# Reshaping a three-helix minibinder against the Group-specific protein

The target is the Group-specific protein from Paenibacillaceae, possibly shown here as a single domain.

Target sequence: MANPLSNKKKIRGWKRRMKQIEQWKQRHIDLDIEQLCQNKRDYVKLWGIDPFYRFTRRNPPIWYSRLILEAMIEVYQSWFGQMKRLNEPFYLKIWLYNPNFINSQIVVAFRECLHYYDNTFDKSNDKKAFPSHFYGDIPGLQELNWELAIDSDDYWLSDLEEDISLGFRSGKDIEAIKNKAYKYATVKLSFGEDTVYHVRVGDVWLGEII
Starting binder sequence: SEVEEMVNYLISDFKKENAGKTDKKEIIEDAEALEEILLQFVRHNAENREERRRLRRLVKREMSEYMEEVRRQ

All structures and all effects on binding described here are computed, judged from how a structure prediction model scores the interface; none is measured.

## L34P and R53E

The first candidate swaps L to P at position 34, in the binder's second helix, and R to E at position 53, in its third. L34 makes only light contact with the target's T56. R53 lies against D159 of the target and forms a salt bridge with it.

The pair scores far below the working design, and the model no longer places either residue reliably against the target. Proline tends to disrupt helices, and glutamate brings a negative charge towards the acidic D159, so either swap could plausibly contribute. The working design is unchanged.

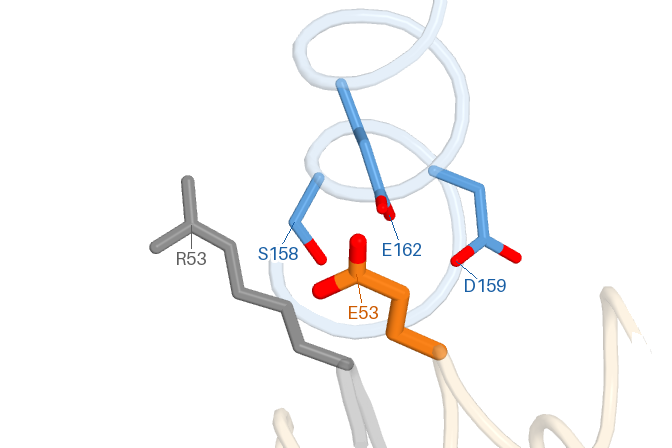
R53E, with the old side chain in gray, the new one in orange, and target residues S158, D159 and E162 in blue. Throughout, dashed lines are the polar contacts of just the one model drawn; the discussion ignores those that don't recur across predictions.

## Y9E and F41V

This candidate takes Y to E at position 9 in helix 1, and F to V at position 41 in helix 2. Y9 has no lasting contact with the target. F41 covers the target's W47 and I49 with its aromatic ring.

The calculation strongly disfavors the pair, and again the binding pose cannot be trusted at either position. Valine is smaller than phenylalanine and has no ring, so it probably covers less of W47 and I49, though the share owed to Y9E is unknown. Neither swap is kept.

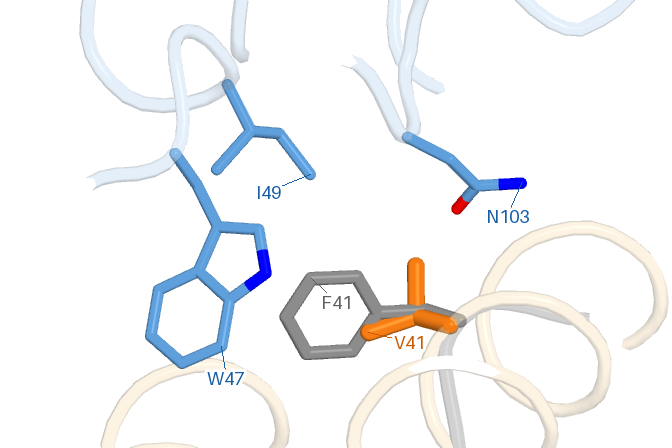
F41V, laid onto the earlier design's pose, with target residues W47, I49 and N103.

## E2D and F41V

Here E to D at position 2, near the start of helix 1, joins the same F to V at position 41. E2 pairs with the target's R41 and also lies against W47. F41 still covers W47 and I49.

The candidate ranks worse than the working design. D2 keeps its salt bridge with R41 but loses W47, and V41 only grazes W47 and N103. Nearby, V3 lets go of W47, M6 lets go of I49, and N45 drops its hydrogen bond to W47; E47 gains one to Y43. The shrinking of two side chains at once may explain the thinner nonpolar contact, but the two effects cannot be separated. The working design stays as it was.

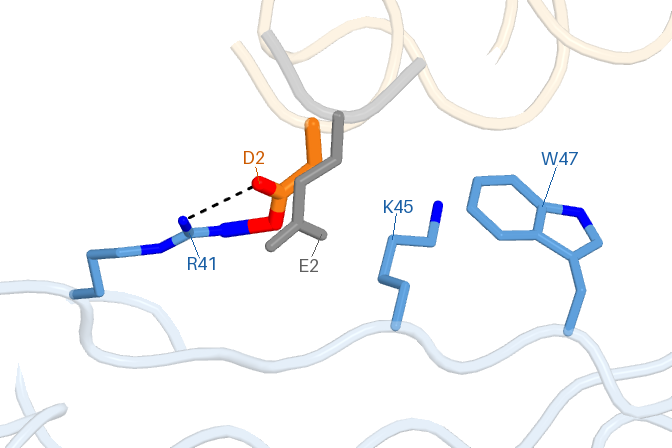
E2D, with target residues R41, K45 and W47.

## A33G and K60R

Two swaps come together: A to G at position 33 in helix 2, and K to R at position 60 in helix 3. A33 makes slight contact with the target's R57, while K60 makes slight contact with D163 and F168.

The predicted effect is positive and large. R60 now forms a salt bridge with D163 and lies against F168, despite sitting near the like-charged R169. G33 only brushes T56. Elsewhere, E17 pairs with the target's R16 and R56 settles against D159, while R49 and R53 give up contacts with D159. Arginine's broad, charged end group suits a site offering both an acid and an aromatic ring, which may be part of the gain, but A33G is not tested separately. Both swaps enter the working design.

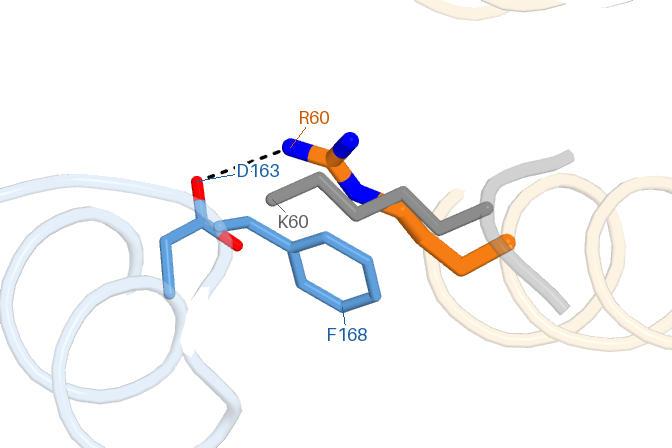
K60R, with target residues D163 and F168.

## E2D and H44F

E to D at position 2 returns, now beside H to F at position 44 in helix 2. E2 bridges to R41 and touches W47. H44 nestles among the target's Y97, N103 and D153, and hydrogen-bonds to D151.

This candidate scores below the working design. D2 holds R41 but not W47. F44 still touches Y97 and N103, and reaches S152, yet the hydrogen bond to D151 is gone. Phenylalanine's side chain cannot form that bond, a likely cost in a polar pocket, although E2D may share the blame. Neither swap is carried forward.

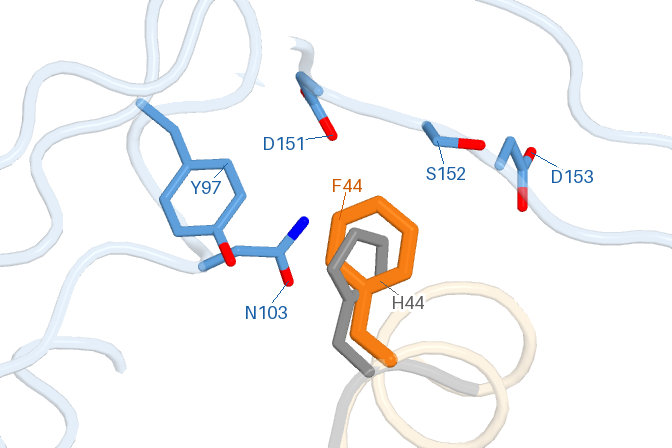
H44F, with target residues Y97, N103, D151, S152 and D153.

## E17A

A single swap, E to A at position 17, falls near the end of helix 1. E17 forms a salt bridge with the target's R16.

The calculation disfavors it by a wide margin. A17 has no lasting contact with the target. R43 and R53 pick up contacts with D153 and D159, but R52 loses both W156 and its salt bridge with D159. Since this swap stands alone, the drop belongs to it, and the likeliest reason is the loss of a negative charge facing a basic part of the target. E17 stays.

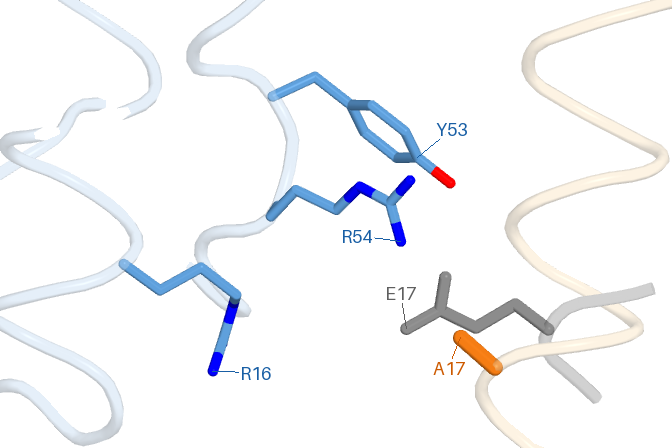
E17A, with target residues R16, Y53 and R54.

## M6G and R60N

This candidate pairs M to G at position 6 in helix 1 with R to N at position 60 in helix 3. M6 rests on the target's I49. R60 bridges to D163 and lies against F168, with R169 close by.

It ranks far worse, and the whole binder shifts on the target. Neither new residue keeps a lasting contact. E2 and V3 come away from W47, while R43 and H44 find new polar partners in D151, S152 and Y97. Glycine has no side chain to cover I49, and asparagine has no charge to offer D163, so both changes plausibly hurt. The working design keeps M6 and R60.

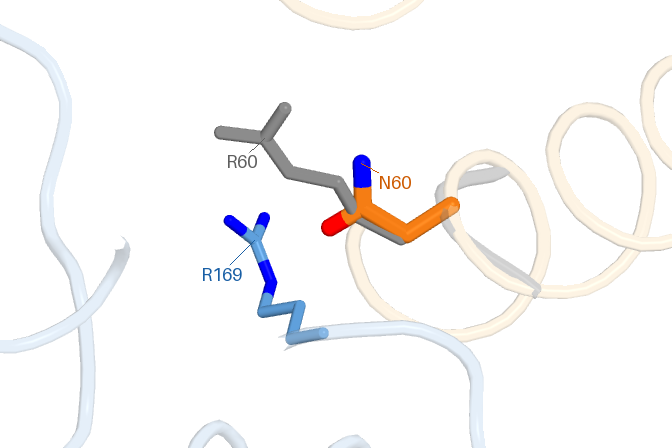
R60N, with the old binder laid onto the new pose and target residue R169.

## E2K

Position 2 is now changed alone, from E to K. As before, E2 pairs with R41 and touches W47.

The predicted effect is negative. K2 only skims W47, and the salt bridge is lost. M6, L10 and F41 all lose contact with I49 as well. The simplest reading is charge: lysine puts a positive group where the target already has R41. The swap is dropped.

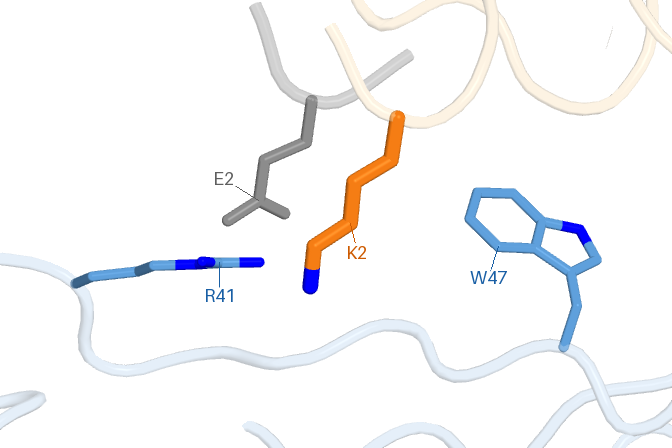
E2K, with target residues R41 and W47.

## D13W and F41L

D to W at position 13 in helix 1 is combined with F to L at position 41 in helix 2. D13 hydrogen-bonds to the target's Y53, and F41 covers W47 and I49.

The candidate falls far below the working design, and the pose moves. W13 ends up against F191, and L41 against N103 instead of W47 and I49. E2 loses both R41 and W47, and L10 leaves I49, while H44 gains contacts with Y97 and F121. Tryptophan is much bulkier than aspartate and carries no charge, which may help push the binder out of place, but F41L could matter just as much. Neither is kept.

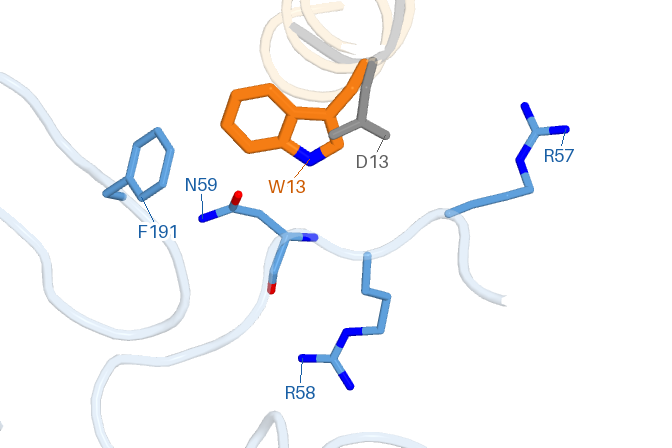
D13W, with the old binder laid onto the new pose and target residues R57, R58, N59 and F191.

## R52H

One swap is made here, R to H at position 52 in helix 3. R52 lies against the target's W156 and forms a salt bridge with D159.

This candidate ranks better, even though H52 makes only light contact with D154, W156 and D159. R49 takes up a salt bridge with D159, R53 trades its polar contacts with S158 and D159 for F191, and Y9 reaches D50. A smaller side chain may ease crowding among the arginines around D159, but the contacts do not settle the matter. H52 joins the working design.

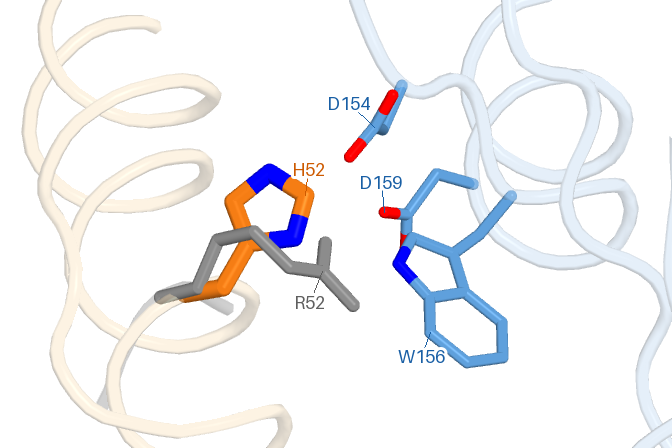
R52H, with target residues D154, W156 and D159.

## G33D and H44F

G to D at position 33 joins H to F at position 44, both in helix 2. G33 only brushes T56. H44 sits among Y97, N103 and D153, with its hydrogen bond to D151.

The calculation strongly disfavors the pair. D33 does gain a salt bridge with the target's R57, but F44 loses Y97 and the bond to D151. The new charge pair evidently does not make up for whatever is lost, and phenylalanine's inability to replace histidine's hydrogen bond is again a plausible factor. G33 and H44 remain.

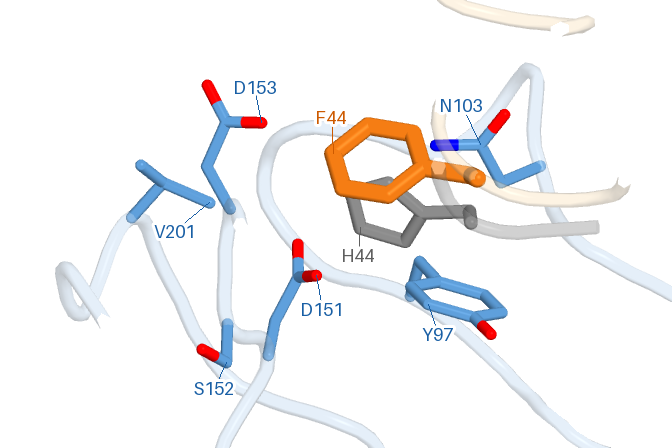
H44F, with target residues Y97, N103, D151, S152, D153 and V201.

## D30W and Q40W

Two tryptophans go into helix 2, replacing D at position 30 and Q at position 40. D30 bridges to the target's R57, and its backbone hydrogen-bonds to T56. Q40 has only glancing contacts, among them N100, I102 and D153.

The result is far worse. W40 gains plenty, lying against N100, I102 and N103 and hydrogen-bonding to D153, but W30 touches nothing lastingly and H44 loses Y97. Losing the negative charge facing R57 is one likely cost; the effect of W40 alone remains unknown. Both swaps are left out.

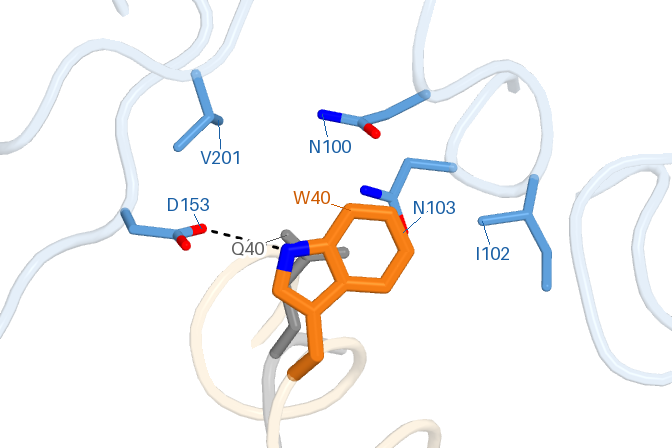
Q40W, with target residues N100, I102, N103, D153 and V201.

## M67R

M to R at position 67 lies towards the end of helix 3. M67 has no lasting contact with the target.

The score is essentially level with the working design. R67 merely grazes F168, so there is little new contact to reward. The swap is not carried forward.

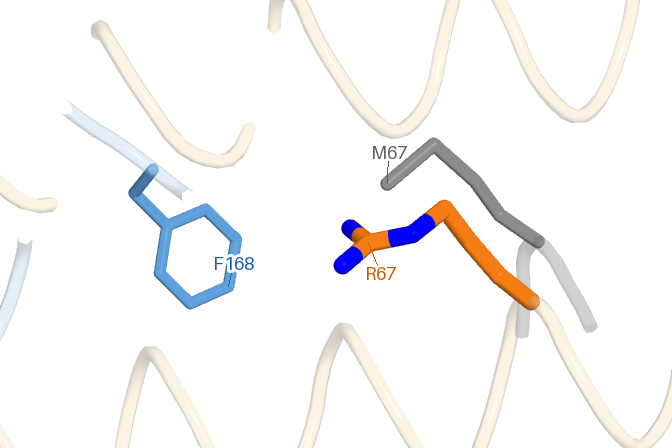
M67R, with target residue F168.

## E2D and L55V

E to D at position 2 appears once more, alongside L to V at position 55 in helix 3. E2 now lies against R41 and bridges to it. L55 does not touch the target.

The candidate scores above the working design. D2 keeps the salt bridge and also rests on W47, while V55 is as far from the target as L55 was. Q40 gains a hydrogen bond to D153, and Y9 loses D50. Aspartate preserves the charge that R41 calls for, but the contacts do not show which swap brings the gain. Both are adopted.

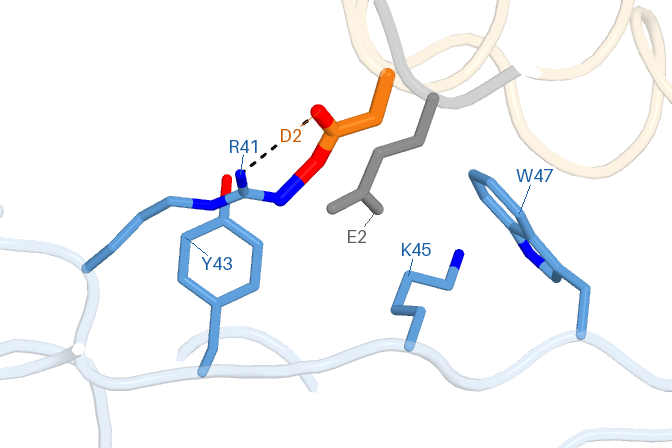
E2D, with target residues R41, Y43, K45 and W47.

## R49V and R56S

Two helix 3 arginines change together: R to V at position 49 and R to S at position 56. R49 lies against W156 and L189, hydrogen-bonds to S158, and bridges to D159 and D194. R56 bridges to D159, E162 and D163.

The pair ranks far worse. V49 keeps W156 and L189 but none of the polar contacts, and S56 touches nothing lastingly. H52 and R53 pick up D159, without rescuing the score. Removing two positive charges from an acidic surface is the probable cause, though their shares cannot be divided. The arginines stay.

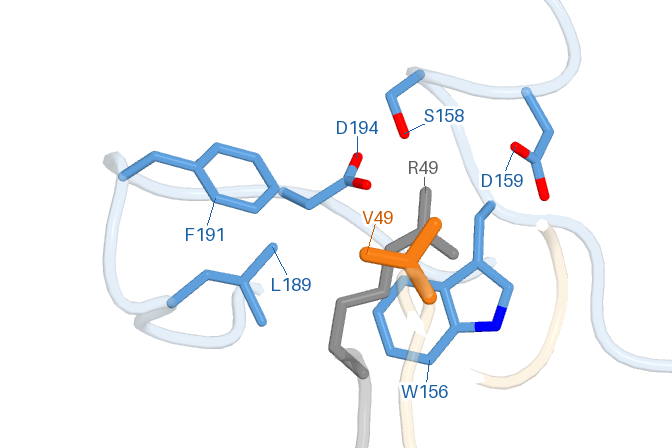
R49V, with target residues W156, S158, D159, L189, F191 and D194.

## The final design

The best design overall carries E2D, A33G, R52H, L55V and K60R. It is predicted to be far better than the starting binder, with a confidently modelled interface.

Final binder sequence: SDVEEMVNYLISDFKKENAGKTDKKEIIEDAEGLEEILLQFVRHNAENREEHRRVRRLVRREMSEYMEEVRRQ

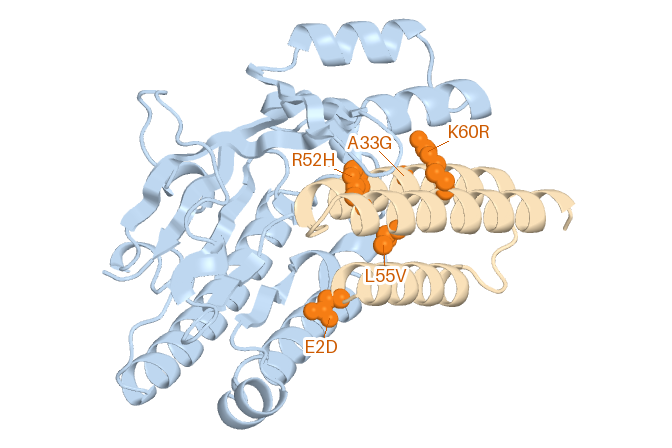
The whole final complex, with the target in pale blue, the binder in pale orange, and side chains that differ from the start as orange spheres.

## What this target wants from a binder

The predictions favor matching charge to each end of the site. In helix 1, they favor acids facing the target's basic residues: E17 near R16 has the clearest support, and position 2 needs a negative charge for R41. Aspartate there appears in both weaker and stronger pairs, so its edge over glutamate is unproven. D13 and D30 also face basic residues, but were changed only alongside other positions.

In helix 3, the target's D159, E162, D163 and D194 favor arginine at positions 49, 56 and 60. More arginine is not always better, since histidine at 52 is preferred on its own.

Between these charged areas, W47 and I49 call for nonpolar cover from M6 and F41. Every smaller replacement tried there scores lower, always in company with another swap. H44 suits its polar pocket, and phenylalanine loses ground in both pairs that include it.

The things to avoid are a positive charge at position 2, lost acids in helix 1, and lost arginines at the acidic patch. New contacts alone are a poor guide: the added tryptophans and the D33 salt bridge both arrive in candidates that score far lower.